# Substitutions in a minibinder against a cyclophilin-like domain

The starting design is a helical minibinder of 94 residues, modelled against an archaeal cyclophilin TM1367-like domain-containing protein. Every structure and outcome here comes from computation, with nothing measured in an assay.

Target: MRALTSFSSIPIRFIVEGVGEAKGEFIRFLAPRTVNALVRILPFEGRAALLNGGVYFPVSINLGVEKAKRSVNSGLIAYWPMARSLCIFYKAAKTHTPVNPVGKVRDEDLNVFRQVKIGVKITVVKI

Starting binder: NKMSKRALDFLQEVAEEFEKKFKKYPNDPEELTVLRYQTIGAVSSILQAIPKEERKDIYKRLEKLDERLEKKEISDKKGLKKLKKILQELLDMN

The two are predicted to dock like this:
Amino acid sequence: MRALTSFSSIPIRFIVEGVGEAKGEFIRFLAPRTVNALVRILPFEGRAALLNGGVYFPVSINLGVEKAKRSVNSGLIAYWPMARSLCIFYKAAKTHTPVNPVGKVRDEDLNVFRQVKIGVKITVVKI
Amino acid sequence: NKMSKRALDFLQEVAEEFEKKFKKYPNDPEELTVLRYQTIGAVSSILQAIPKEERKDIYKRLEKLDERLEKKEISDKKGLKKLKKILQELLDMN
């Protein structure tokens, strides 16, 4: 039973340059192939750009849609195939093109992402 | 002066990456699509940080370009050449 937790979710930490840290998890069942690819490249980093209700940065994986949707809720971590980017949403939104849900940020840590300015470095590490 | 040093450094990185990828993949639709979304998103974010009276013409041009690309009223290659000009204009403002 203990192996189930490490197969179903992967705890991660976001280190947001000049702002703080946020905890979350990748959730394999949301988009297994996308999550596996993201886990394989941990740790990774990028410089943030802003979305409607979120932030995003390029990542080195190249995958298509997987259980993708355009309606996103606050706290969602998603992979955006059209921009090859990881997104973190701190507000409900409708995305320009579909995104693959891959995880969630802890609700109490969402304010970290609301403070992100353009070009801020975000690093993702496995806990 | 209109942009922080961090925002200006980021804009320069975006412009350099744009040049490298556009030159390398000028006719690859998938690569041009990724380049479009990454670049327009970054530029749009930067423009939101500039006072409205200083960004009005560039912001309008970016919005119109993005709309034409979305509606396929302009080819990806032509549209990205126009985006290159917008990037250079933003760099020249600072």

The binder's second helix supplies most of the contacts. Its Y37 lies against target W80, M82, A83, H96 and T97, with Q38 and S45 hydrogen bonding to target backbone and E31 pairing with target R84. The first helix rests R6 and F10 on the stretch from target I118 to V120, while E13 pairs with target R47. From the third helix, E70 reaches target H96.

Each trial alters the binder and is compared with the template, meaning the best design so far.

## The central helix and its flanks

Q: In trial 1, do F to M at position 10, Q to Y at position 38 and G in place of A at position 42 make a better binder?

A: No, a much poorer one is predicted. In the template, F10 sits against target R47, I118 and G119, Q38 hydrogen bonds to the backbone of target A83, and A42 grazes target A49, Y56 and I118. The variant cannot be placed reliably. Losing an aromatic ring, enlarging a polar side chain and loosening a helix with glycine could each contribute.

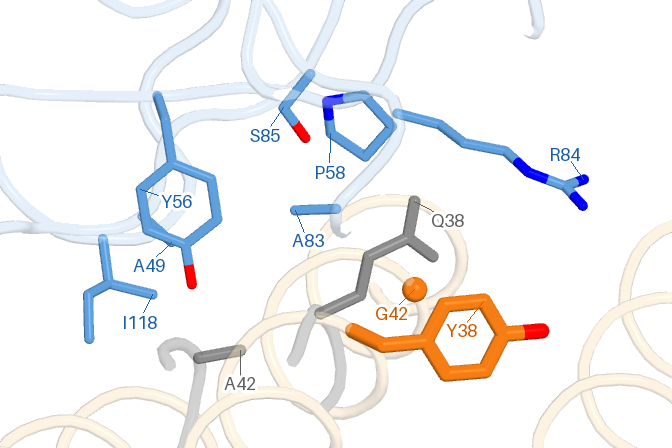
Q to Y at position 38 and A to G at position 42 near target Y56, P58 and A83, with old side chains gray, new ones orange and target residues blue. Dashes in these pictures mark polar contacts in a single prediction; the description keeps to bonds found in a majority of the models.

Q: Trial 2 makes E to V at position 70. Does this variant hold the target more tightly?

A: Seemingly not; its predicted grip stays similar. Valine gives up the hydrogen bond to target H96 but still leans on that residue, suggesting that the bond adds little. The template keeps E70.

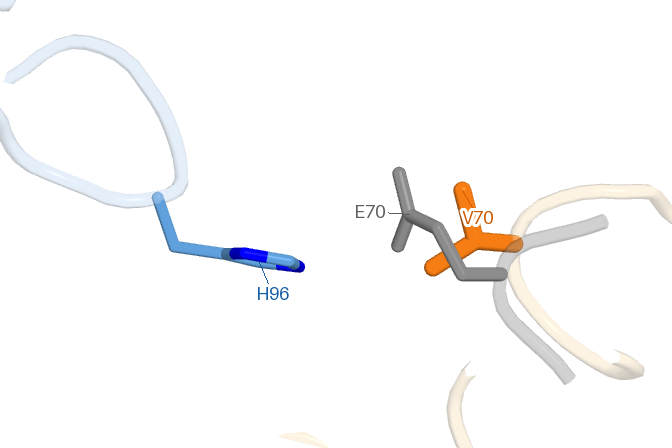
E to V at position 70 beside target H96.

Q: Should trial 3's combination of R to V at position 6, V to E at position 34 and G to F at position 41 be avoided?

A: Yes, predicted binding drops steeply. Binder R6 normally covers target G119 and V120, V34 meets target A83 and R84, and G41 just skims target A49, L50 and Y56. No dependable arrangement emerges for the variant. A ring may not fit where glycine was, though the other two substitutions could also be responsible.

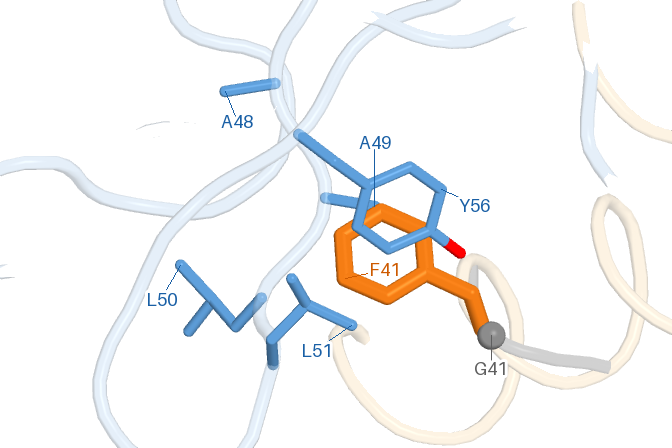
G to F at position 41, laid onto the earlier pose, near target A49, L50 and Y56.

## The first helix at target G119 and V120

Q: What would you expect from trial 4, R to H at position 6 alone?

A: It is predicted to weaken binding. Arginine lays a long side chain across target G119 and V120, whereas the histidine variant has no convincing placement. The shorter, mostly uncharged ring may be unable to cover the same surface.

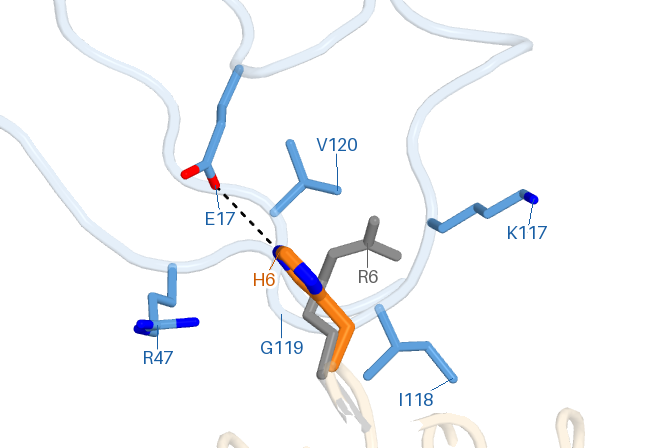
R to H at position 6 near target I118, G119 and V120.

Q: What happens in trial 5, with R to K at position 6?

A: Modelled binding gets weaker, and the placement is again uncertain. Lysine keeps the positive charge and much of the length. The patch at target G119 and V120 therefore seems to prefer something particular to arginine, perhaps its flat guanidinium group.

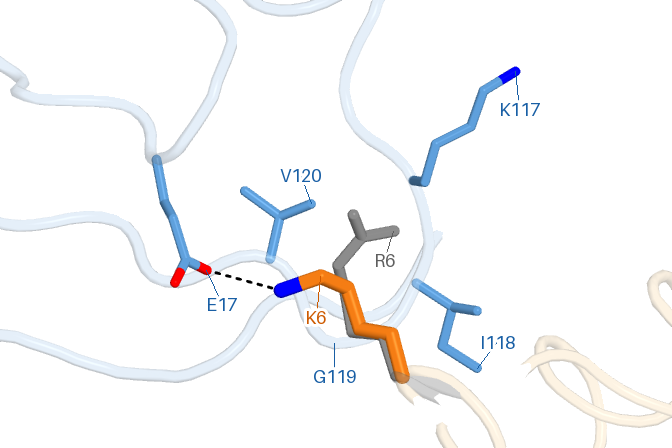
R to K at position 6 near target K117, G119 and V120.

## Along the second and third helices

Q: Trial 6 combines E to Q at position 31, R to K at position 36 and A to G at position 42. Gain, loss or wash?

A: A predicted loss. Glutamine lacks the charge for E31's salt bridge to target R84. Binder R36 only brushes target H96, and A42's contacts are also light, although alanine supports a helix better than glycine. With no trustworthy model of the complex, the cause remains open.

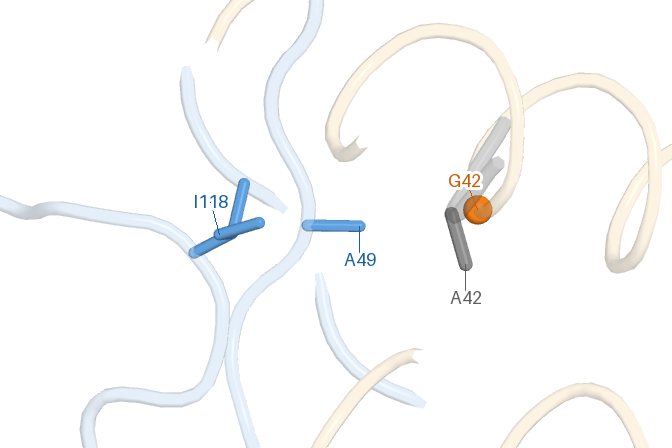
A to G at position 42 near target A49 and I118.

Q: Is trial 7, with R to K at position 6, S to D at position 45 and E to I at position 70, a better binder?

A: No, it is computed to be poorer. The template's S45 hydrogen bonds to the backbone of target L50 and nestles against target I118, a setting that may not suit a negative charge. Isoleucine cannot make E70's hydrogen bond to target H96. The variant finds no reliable position, but K6 alone already has that effect, so the other two cannot be judged.

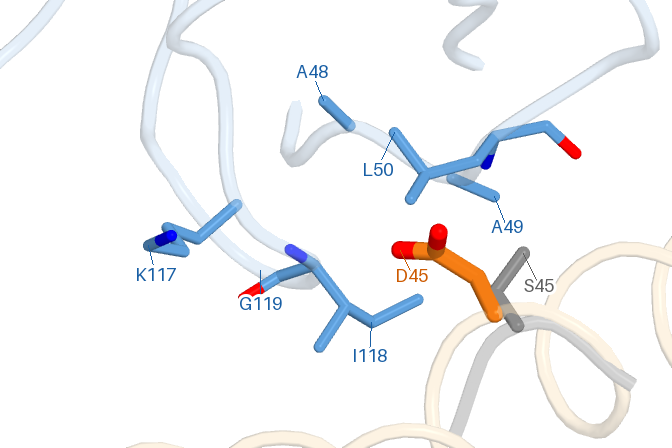
S to D at position 45, laid onto the earlier pose, near target A49, L50 and I118.

Q: With E to K at position 67, does trial 8 hold on more tightly?

A: Seemingly yes, by prediction. Neither side chain at this third-helix position touches the target consistently, so contacts do not explain the gain. Reversing the charge might act through the binder's own fold or its overall electrostatics. K67 joins the template.

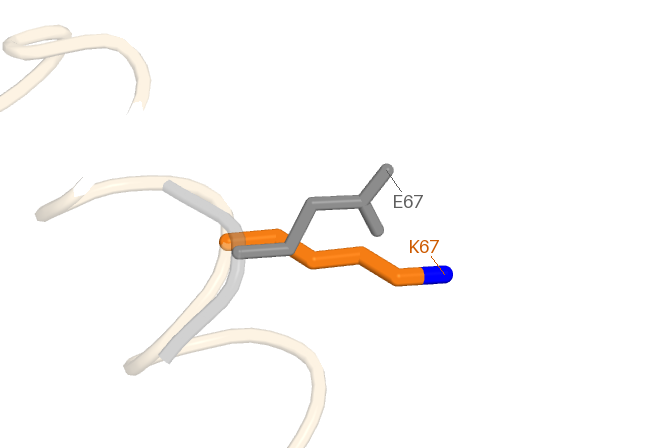
E to K at position 67, with no target residue close enough to draw.

## The charged partners of target R84 and R47

Q: Should E to W at position 31, trial 9, be avoided?

A: Yes, computed binding falls sharply. A bulky, neutral ring replaces the carboxylate that pairs with target R84, and the binder no longer settles into a credible position. This lone substitution suggests that the site wants a negative charge, although tryptophan's size may add to the cost.

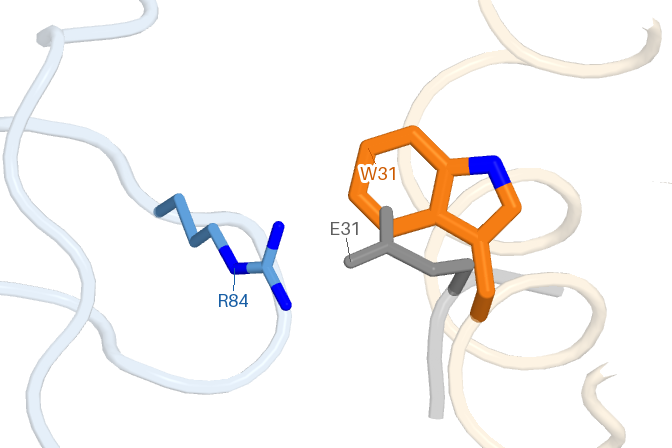
E to W at position 31, laid onto the earlier pose, beside target R84.

Q: What would you expect of trial 10, with F to Y at position 10, E to L at position 13 and E to R at position 31?

A: They probably weaken binding, according to the prediction. The binder adopts a different pose, in which none of the three new residues keeps a stable contact. The salt bridges to target R47 and R84 are gone, along with F10's packing. Removing both acidic partners plausibly matters, but the individual effects cannot be separated.

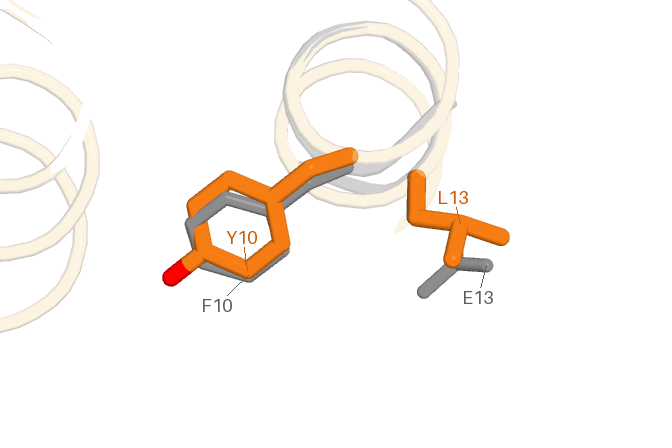
F to Y at position 10 and E to L at position 13, with the old binder laid onto the new pose and no target residue close enough to draw.

## The middle of the second helix

Q: What happens to binding in trial 11, with Q to R at position 38?

A: It improves greatly in the model. Like glutamine, arginine rests on target P58 and A83 and hydrogen bonds to the backbone of the latter. It also bonds to the backbones of target V59 and R84. Its reach and multiple hydrogen bond donors probably let it engage several carbonyls at once, which the tyrosine of trial 1 could not do. R38 is carried forward.

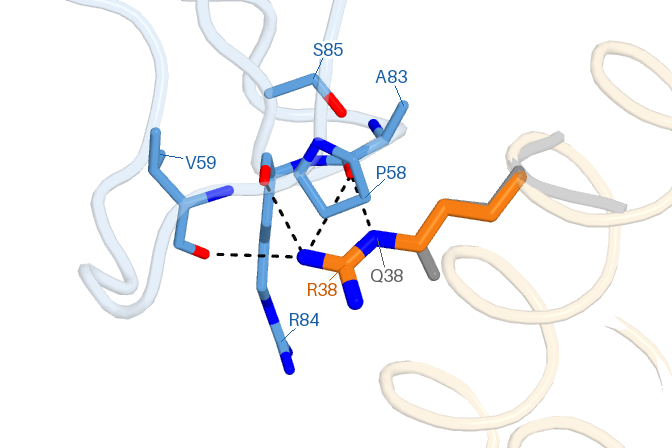
Q to R at position 38 among target P58, V59, A83 and R84.

Q: Trial 12 makes G to M at position 41. Gain, loss or wash?

A: A large predicted loss. Glycine scarcely meets target Y56, while methionine presses against both Y56 and W80 of the target. However, binder Y37 loses its contact with target A83. The added side chain may act as a wedge, keeping the helix from seating closely.

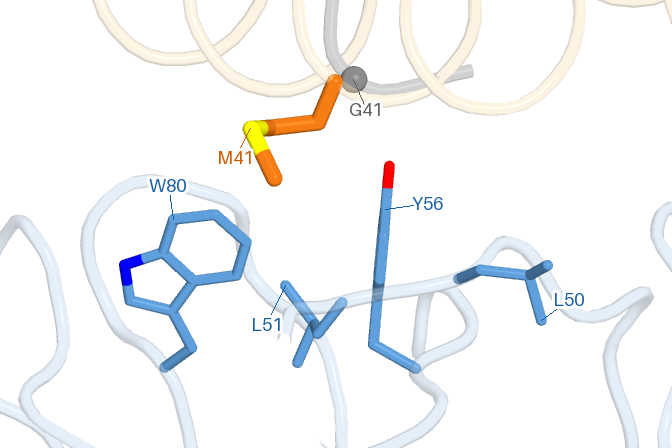
G to M at position 41 near target Y56 and W80.

## The loops and the edges of the interface

Q: Does trial 13 give a better binder with D to N at position 28, P to D at position 51 and R to F at position 55?

A: Yes, it is predicted to be the better binder. The first two positions lie in loops and the last in the third helix, and none has a lasting target contact before or after. Elsewhere, binder F10 gains target A48, the backbone of binder G41 hydrogen bonds to target Y56, and binder A49 meets target I118 as S45 leaves it. The helices may be seated a little differently, though no single substitution can be credited. All three enter the template.

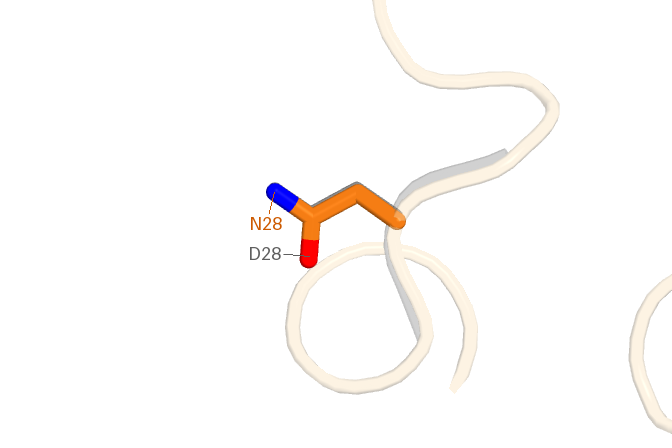
D to N at position 28, with no target residue close enough to draw.

Q: Trial 14 brings R to Q at position 6, A to I at position 7 and E to A at position 30. Is the hold tighter?

A: Seemingly not; the modelled grip loosens. Q6 keeps the hydrogen bond that R6 now makes to the backbone of target I118, but loses the packing on target K117, G119 and V120. Binder I7 makes fuller contact with target I118, while A30 forfeits the template's salt bridge from E30 to target R84. Trial 13's new contacts at binder F10 and G41 also disappear. The result fits a preference for R6 without isolating it.

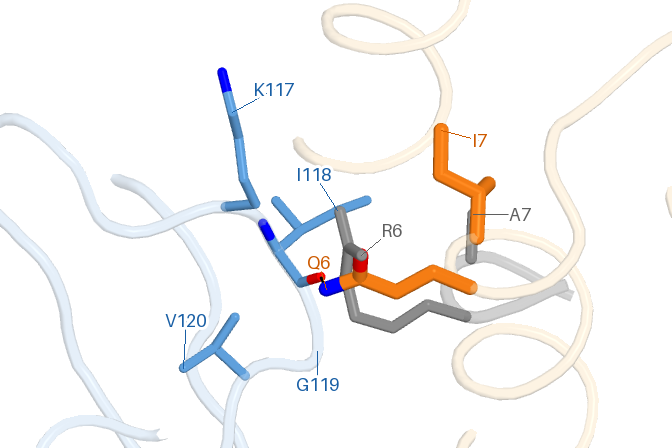
R to Q at position 6 and A to I at position 7 near target K117, I118, G119 and V120.

## The face against target Y56, I118 and L50

Q: Trial 15 applies G to M at position 41 to the current template. Should it be avoided?

A: Yes, predicted binding drops a long way. Methionine again touches target Y56 and W80, now in place of glycine's backbone hydrogen bond to that tyrosine. Binder T33, V34 and Y37 lose target M82, A83 and T97, respectively. Together with trials 3 and 12, this suggests there is too little room for a large side chain.

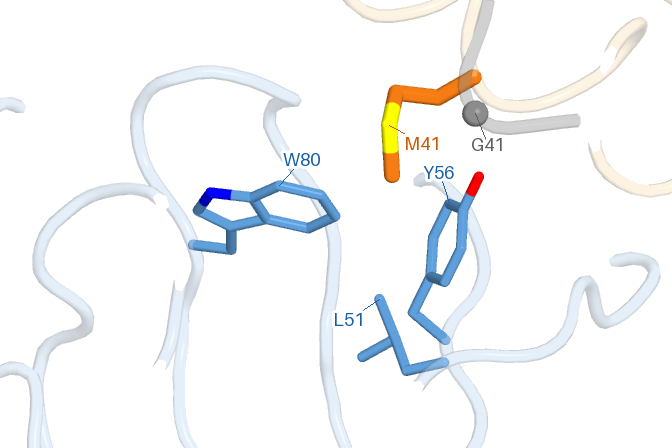
G to M at position 41 beside target Y56 and W80.

Q: What would you expect A to E at position 7 to do in trial 16?

A: Probably nothing, as predicted binding is about level. Both residues only graze target I118, so this position seems peripheral. Binder F10 loses target A48 and binder A49 loses target I118, apparently at little cost. The template keeps A7.

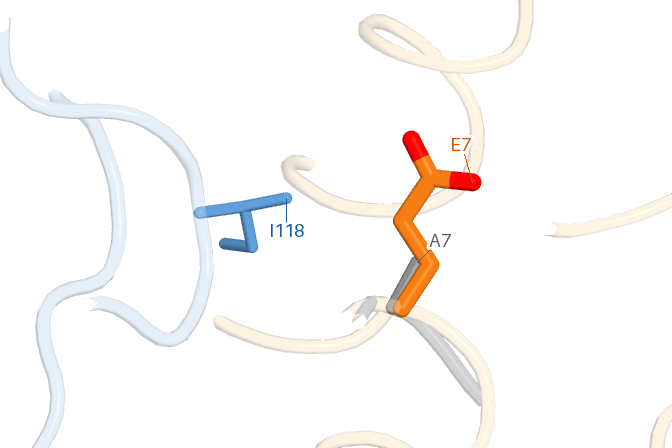
A to E at position 7 near target I118.

Q: What happens if trial 17 makes S to G at position 45?

A: Computed binding gets much weaker. Serine sits against target A49 and hydrogen bonds to the backbone of target L50. Glycine removes that side chain and makes the helix more flexible, and the binder can no longer be placed with confidence. A small hydroxyl seems well suited here, which is also compatible with the aspartate result in trial 7.

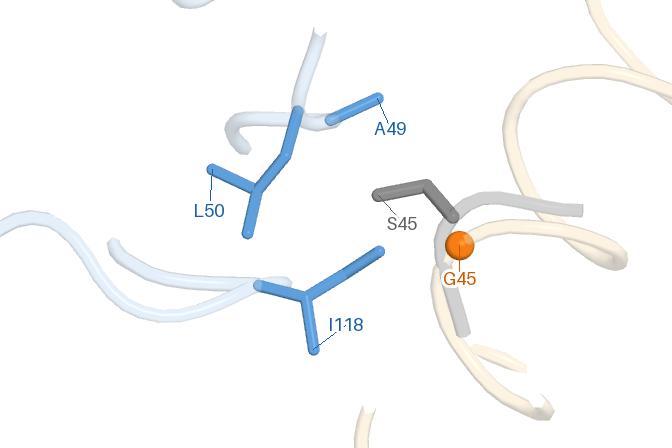
S to G at position 45 near target A49, L50 and I118.

## The whole interface

The best design is that of trial 13, with a confidently modelled interface and far better predicted binding than the start. It carries N28, R38, D51, F55 and K67.

Final binder: NKMSKRALDFLQEVAEEFEKKFKKYPNNPEELTVLRYRTIGAVSSILQAIDKEEFKDIYKRLEKLDKRLEKKEISDKKGLKKLKKILQELLDMN

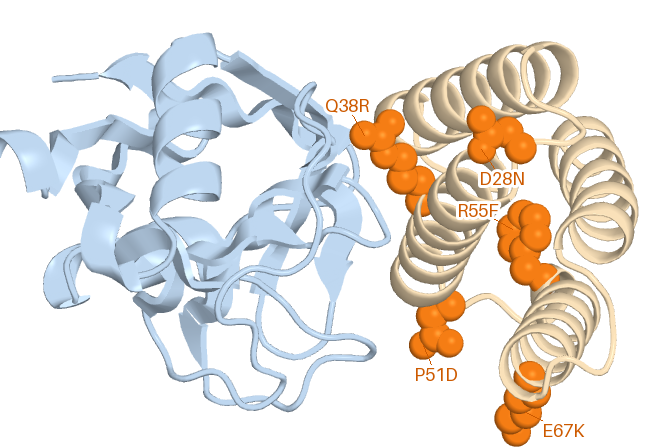
The final complex, with the target pale blue, the binder pale orange and side chains that differ from the start as orange spheres.

The predictions favor a closely seated second helix, with arginine at binder position 38 to reach the backbones of target V59, A83 and R84. They favor glycine at 41, facing target Y56, and serine at 45, bonding to target L50. Acidic residues appear to suit target R84, from binder positions 30 and 31, and target R47, from position 13, though only position 31 is tested alone.

On the first helix, arginine is preferred at 6, even over lysine. Binder F10 and Y37 supply broad aromatic contacts, but F10 changes only in combinations and Y37 is never varied. Binder positions 7 and 70 show some tolerance, and positions away from the contact surface can improve predicted binding. The models argue against bulk at 41, removing the side chain at 45, replacing R6 and giving up the acid at 31.